Side-chain swaps in a nanobody against a FimD/PapC C-terminal domain

The target was the FimD/PapC C-terminal domain-containing protein from Escherichia coli.

Target sequence: MLNITAANGKSIPFAAEVYQGEVMIGSMGQGGQAFVRGINDSGELIVRWYENNQTIDCKLHYQFPAQPQTLGSTNTLLLNNLTCQVANH

Starting nanobody, numbered sequentially like the target: QVQLVESGGGLVQAGGSLRLSCTASGRTFSTLNMAWFRQAPGKERDRVSAITSFFGNTWYHDSVKGRFTISRDNAKNTVYLQMNSLKPEDTAVYYCAAAPYGPGSYDRGYYYWGQGTQVTVSS

All structures and binding outcomes here were computed, and none was measured.

The first mutant combined Phe55 to Leu in CDR2 with Pro103 to Gly in CDR3, and its predicted recognition of the target was better. The pose shifted: Phe55 had lain against target Ile25, Gly26 and Arg37, whereas Leu met Phe35 and Val36. Pro103 had rested on target Tyr50, which Gly only grazed. Neither swap could be credited alone, and both entered the incumbent, the best design so far.

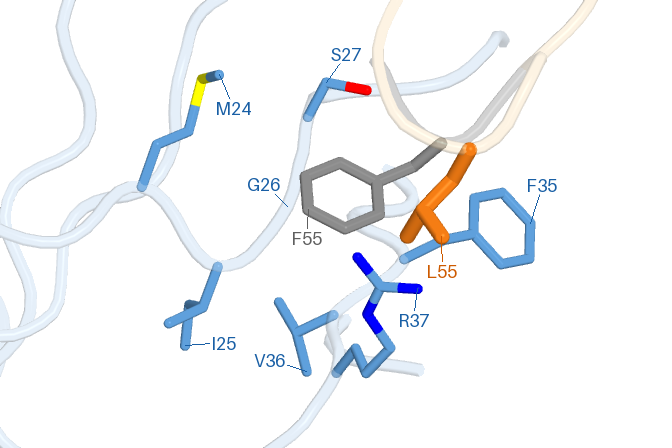
Phe55 to Leu near target Ile25, Phe35 and Val36, with the old side chain gray, the new one orange and target residues blue. Throughout, dashed lines are the polar contacts of just the one model drawn; a bond that most other predictions lack is treated as absent in the text.

Thr52 to Gly, Thr58 to Ser and Gly102 to Ser gave a weaker predicted hit than the incumbent. Thr52 had nestled against target Phe14 and Ala15, and Gly, lacking a side chain, kept little of that contact. Position 58 stayed peripheral and Ser102 still hydrogen-bonded to target Glu17, so lost packing was a plausible cause.

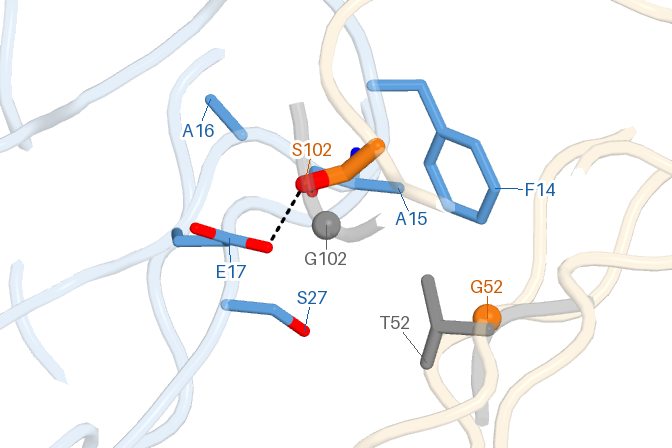
Thr52 to Gly and Gly102 to Ser, with target Phe14, Ala15 and Glu17.

Swapping Thr52 to Ile and Gly102 to Ile was expected to leave a weaker binder. The mutant could not be placed reliably on the target, so its contacts were unknown. Larger branched side chains may have crowded Thr52's seat on target Phe14 or the backbone bond from Gly102 to target Glu17.

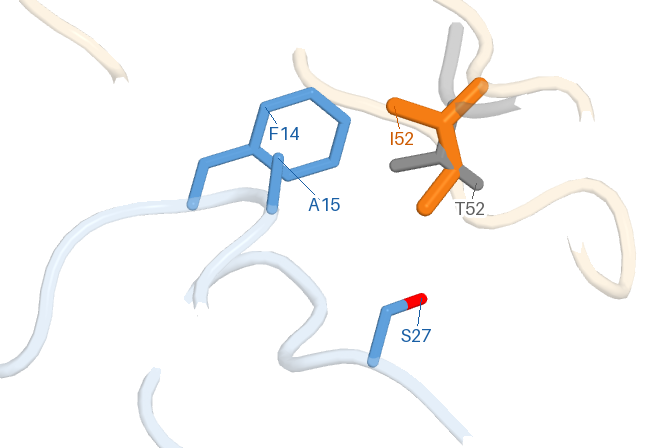
Thr52 to Ile beside target Phe14, Ala15 and Ser27.

The model suggested that Ala50 to Val, in CDR2, hindered recognition. Ala50 had sat against target Phe14, and with Val no dependable pose emerged. Since this swap came alone, the site probably had little room beyond a methyl group.

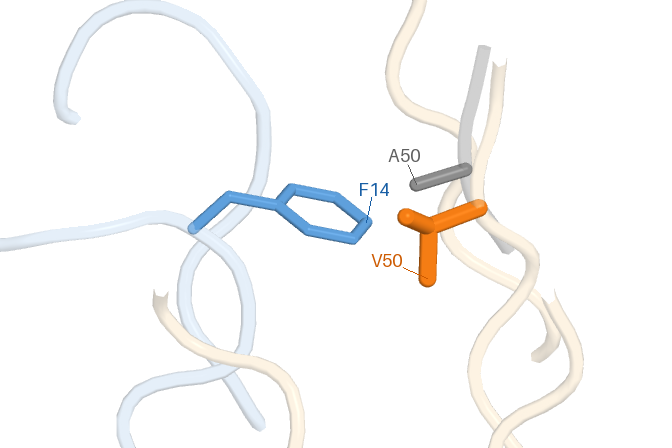
Ala50 to Val next to target Phe14.

The form with Ile51 to Phe and Leu55 to Asn was predicted to grip less tightly. Position 51 only skimmed target Phe14 either way. Asn55 traded Leu's packing on target Phe35 and Val36 for hydrogen bonds to Ser27 and the Phe35 backbone. Polar groups must shed water to make such bonds, which may have repaid less than the hydrophobic contact did.

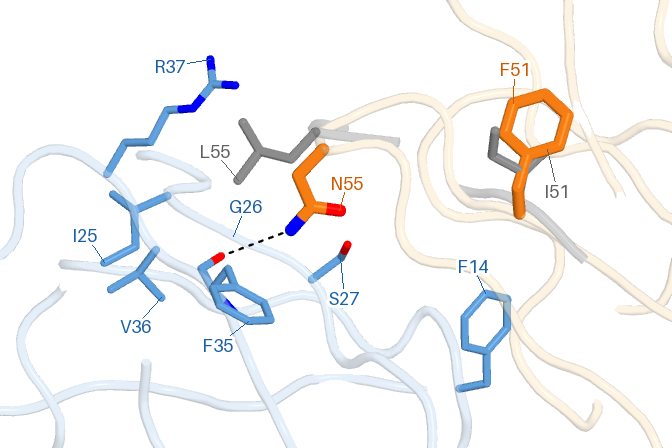
Ile51 to Phe and Leu55 to Asn, with target Phe14, Ser27, Phe35 and Val36.

Asn57 to Leu, in CDR2, made the binder superior to the incumbent in predicted binding. Asn had hydrogen-bonded to target Ser27 while touching Phe14 and Phe35. Leu gave up the bonds and packed against all three, probably a better match for a site flanked by aromatic rings. Elsewhere, binder Gly103 gained a backbone bond to target Tyr50, and binder Phe54 lost one to Ser27. Leu57 was kept.

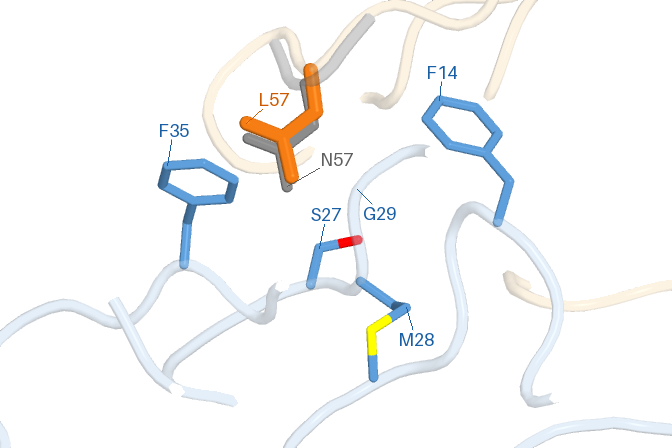
Asn57 to Leu among target Phe14, Ser27 and Phe35.

With Leu55 to Ser and Gly103 to Ala, computed recognition was poorer. Ser only brushed target Phe35, where Leu had packed. Gly103 had paired its backbone with those of target Ala15 and Tyr50, but Ala held no lasting contact, and binder Tyr101 also came off Tyr50. Glycine reaches backbone angles that other residues resist, which this loop may have needed.

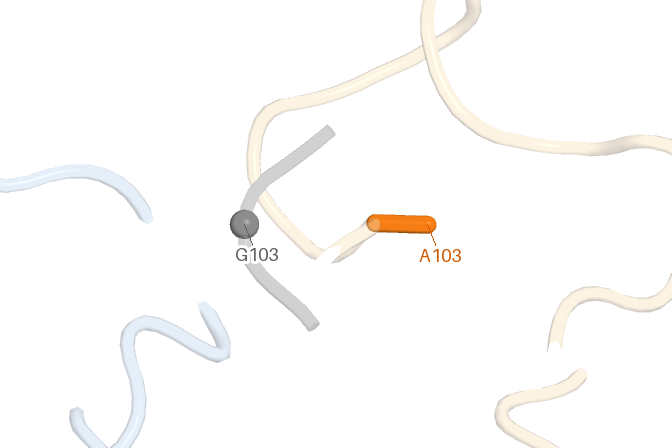
Gly103 to Ala, with the old binder laid onto the new pose and no target residue close enough to draw.

Leu55 to Phe, Tyr106 to Asp and Arg108 to Ser yielded a comparable predicted hit, and the incumbent stayed. Phe55 extended Leu's contact with target Phe35 to Val36 and Arg37, while Ser108 lost Arg's hydrogen bond to target Asn52. Position 106 had no stable contact with either side chain. The effects were either small or mutually cancelling.

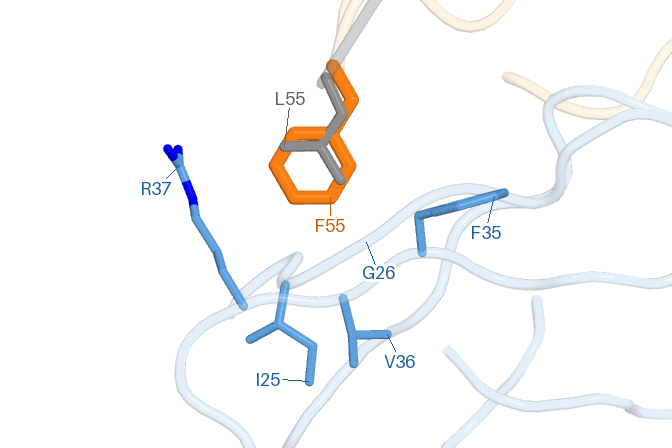
Leu55 to Phe alongside target Phe35, Val36 and Arg37.

Swapping Phe54 to Ser, Leu55 to Ser and Gly102 to Ser left a far weaker binder in the model. Phe54 had covered target Met24, Ile25 and Gly26, whereas Ser offered a hydrogen bond to Ser27. Ser55 lost the packing on target Phe35, and Ser102 the bond to Glu17. Stripping two neighbouring hydrophobic side chains from CDR2 likely contributed to the large drop.

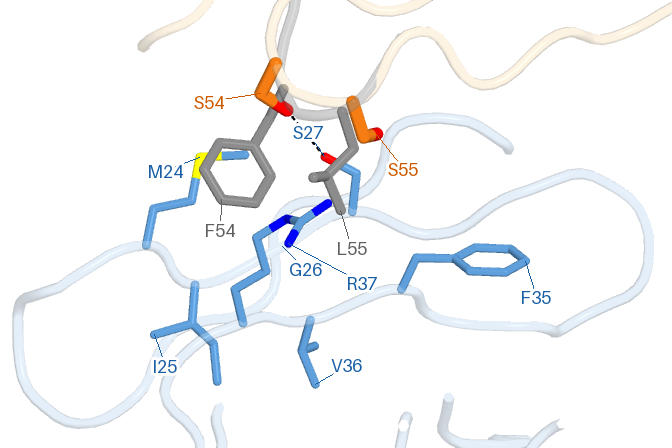
Phe54 to Ser and Leu55 to Ser, with target Met24, Ile25, Ser27 and Phe35.

The model indicated that Tyr101 to Arg with Tyr106 to Gly, both in CDR3, enhanced recognition. Arg leaned on target Tyr50 as Tyr had, and position 106 still made no persistent contact. Arginine often stacks well on aromatic rings, but the contacts did not explain the gain. Both swaps were carried forward.

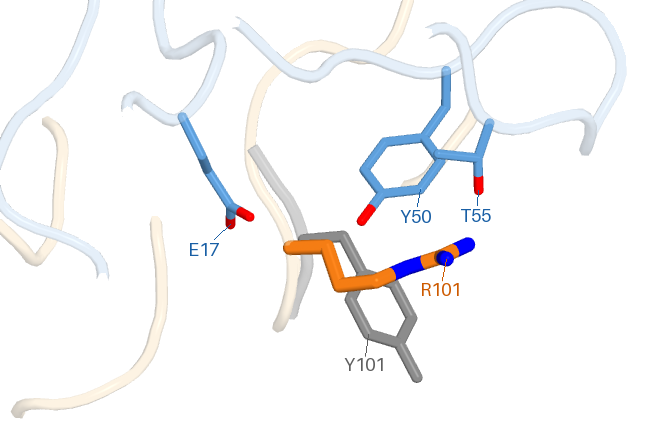
Tyr101 to Arg near target Glu17, Tyr50 and Thr55.

The mutant bearing Phe54 to Ile, Leu55 to Phe and Gly102 to Tyr had a looser predicted grip. Ile54 held target Met24 but lost Ile25 and Gly26, while Phe55 spread beyond Phe35 and Arg37 to Gly26 and Val36. Tyr102 exchanged Gly's backbone bond to target Glu17 for packing on Arg48, Trp49, Tyr50 and Thr55. The added surface apparently did not offset the losses.

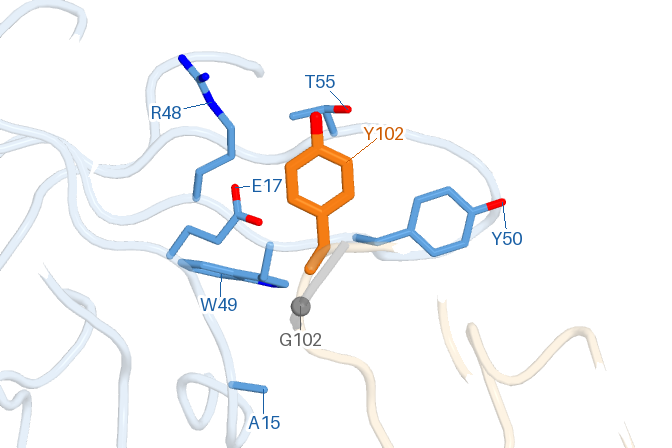
Gly102 to Tyr with target Glu17, Arg48, Trp49 and Tyr50.

Arg108 to Ser, on its own, put the binder on par with the incumbent in modelled binding. The hydrogen bond to target Asn52 vanished with nothing replacing it, suggesting it had been worth little, as is common where water competes. The incumbent retained Arg108.

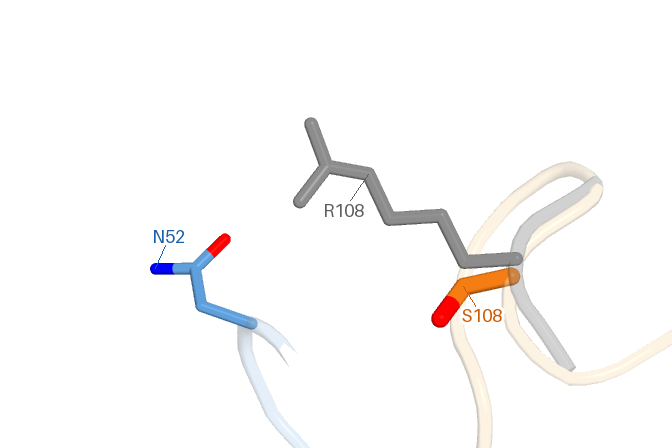
Arg108 to Ser near target Asn52.

In the mutant with Phe54 to Ile, Ser105 to Phe and Tyr111 to Asp, predicted recognition was better. Ser105 in CDR3 had only grazed target Tyr50, but Phe settled against Pro13, Trp49 and Glu51, where proline and tryptophan rings make good aromatic partners. Ile54 matched Phe's coverage of target Met24 through Gly26, binder Leu55 added target Val36, and position 111 remained out of steady contact. Phe105 seemed the likeliest contributor, though it was not isolated. All three swaps joined the incumbent.

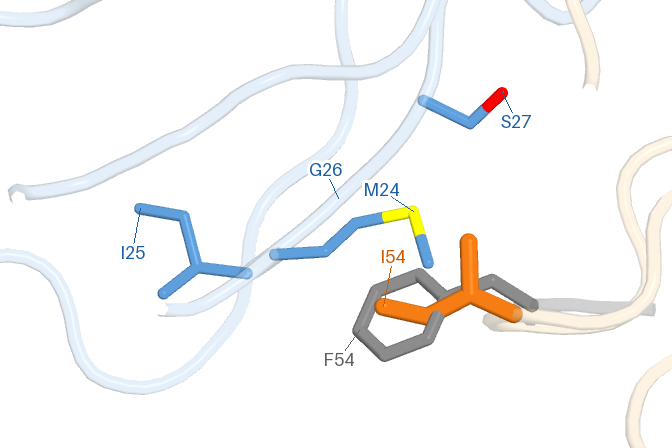
Phe54 to Ile against target Met24, Ile25 and Gly26.

Leu55 to Val produced a weaker computed hit. Leu had spanned target Phe35, Val36 and Arg37, and Val reached only Phe35. Both are hydrophobic, so this lone swap implied that length mattered too.

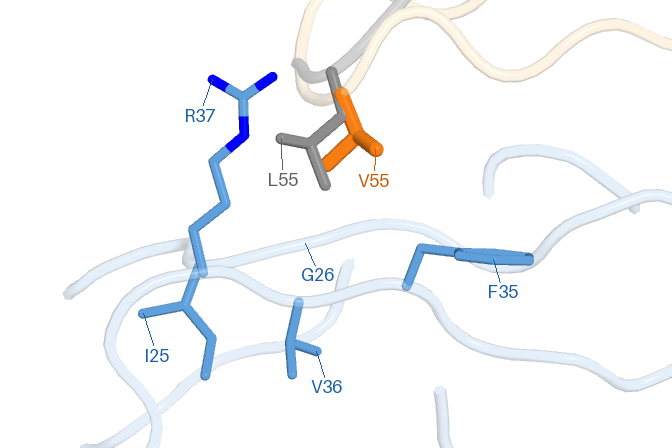
Leu55 to Val facing target Phe35, Val36 and Arg37.

Swapping Thr58 to Val and Gly103 to Lys was expected to weaken binding. Position 58 stayed at the fringe of target Phe14 and Gln30, while Lys103, like Ala earlier, lost Gly's backbone bonds to target Ala15 and Tyr50. Binder Arg101 picked up target Met24, and binder Phe105 traded target Glu51 for Ala15, apparently without compensating.

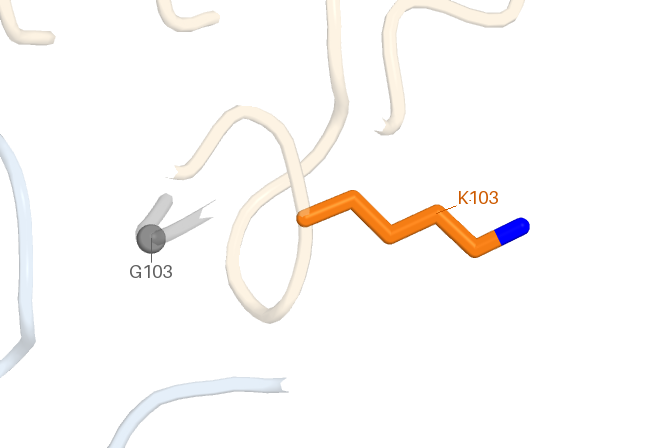
Gly103 to Lys, with the old binder laid onto the new pose and no target residue near enough to show.

The model suggested that Ala50 to Trp with Phe105 to Ile greatly hindered recognition. No trustworthy pose was found. Given the Val result, Trp probably overfilled the space beside target Phe14, though removing the ring that had rested on target Pro13 and Trp49 may also have hurt.

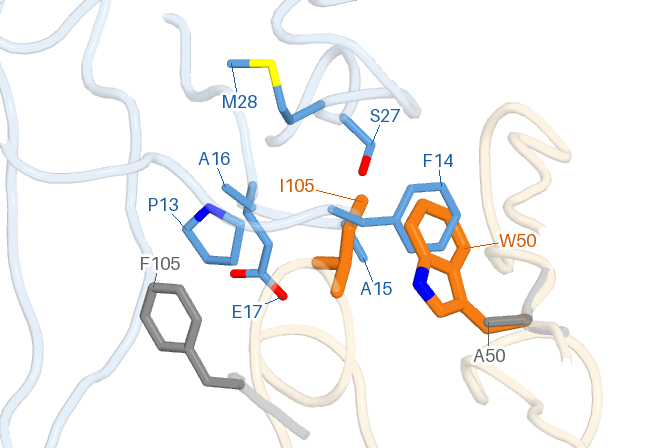
Ala50 to Trp and Phe105 to Ile, laid onto the earlier pose near target Pro13, Phe14 and Ala15.

The best design overall carried Ile54, Leu55, Leu57, Arg101, Gly103, Phe105, Gly106 and Asp111. It had a confidently modelled interface and was predicted to bind far better than the start.

Final sequence: QVQLVESGGGLVQAGGSLRLSCTASGRTFSTLNMAWFRQAPGKERDRVSAITSILGLTWYHDSVKGRFTISRDNAKNTVYLQMNSLKPEDTAVYYCAAAPRGGGFGDRGYDYWGQGTQVTVSS

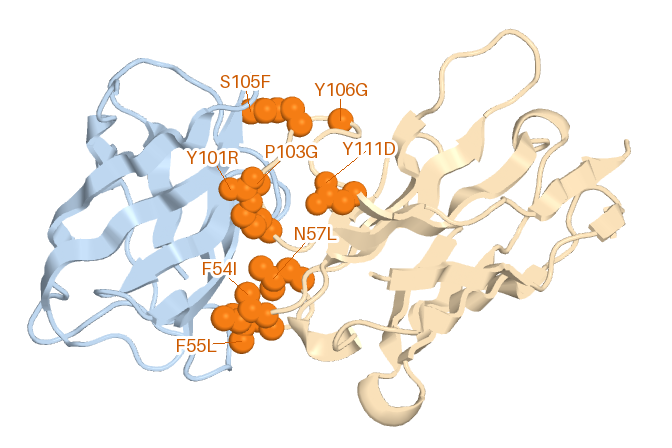
The final complex, with the target pale blue, the binder pale orange and side chains that differ from the start as orange spheres.

Against this target, the predictions favored hydrophobic side chains of the right size in CDR2: Ile or Phe at 54 over target Met24 through Gly26, Leu or perhaps Phe at 55 along Phe35 through Arg37, and Leu at 57 between Phe14 and Phe35. Binder Ala50, Thr52 and Trp59 also enclosed target Phe14, and the backbone of binder Tyr60 bonded to target Gln30, though Trp59 and Tyr60 were never varied.

In CDR3 they favored glycines at 102 and 103, whose backbones bonded to target Glu17, Ala15 and Tyr50. Arg101 on target Tyr50 and Phe105 on Pro13 and Trp49 arrived with other swaps, so their support was less direct, and the Arg108 side chain appeared dispensable. The predictions argued against added bulk at binder position 50, short or polar side chains at 55 and, more tentatively, Ser at 54 or replacing Thr52 or either glycine.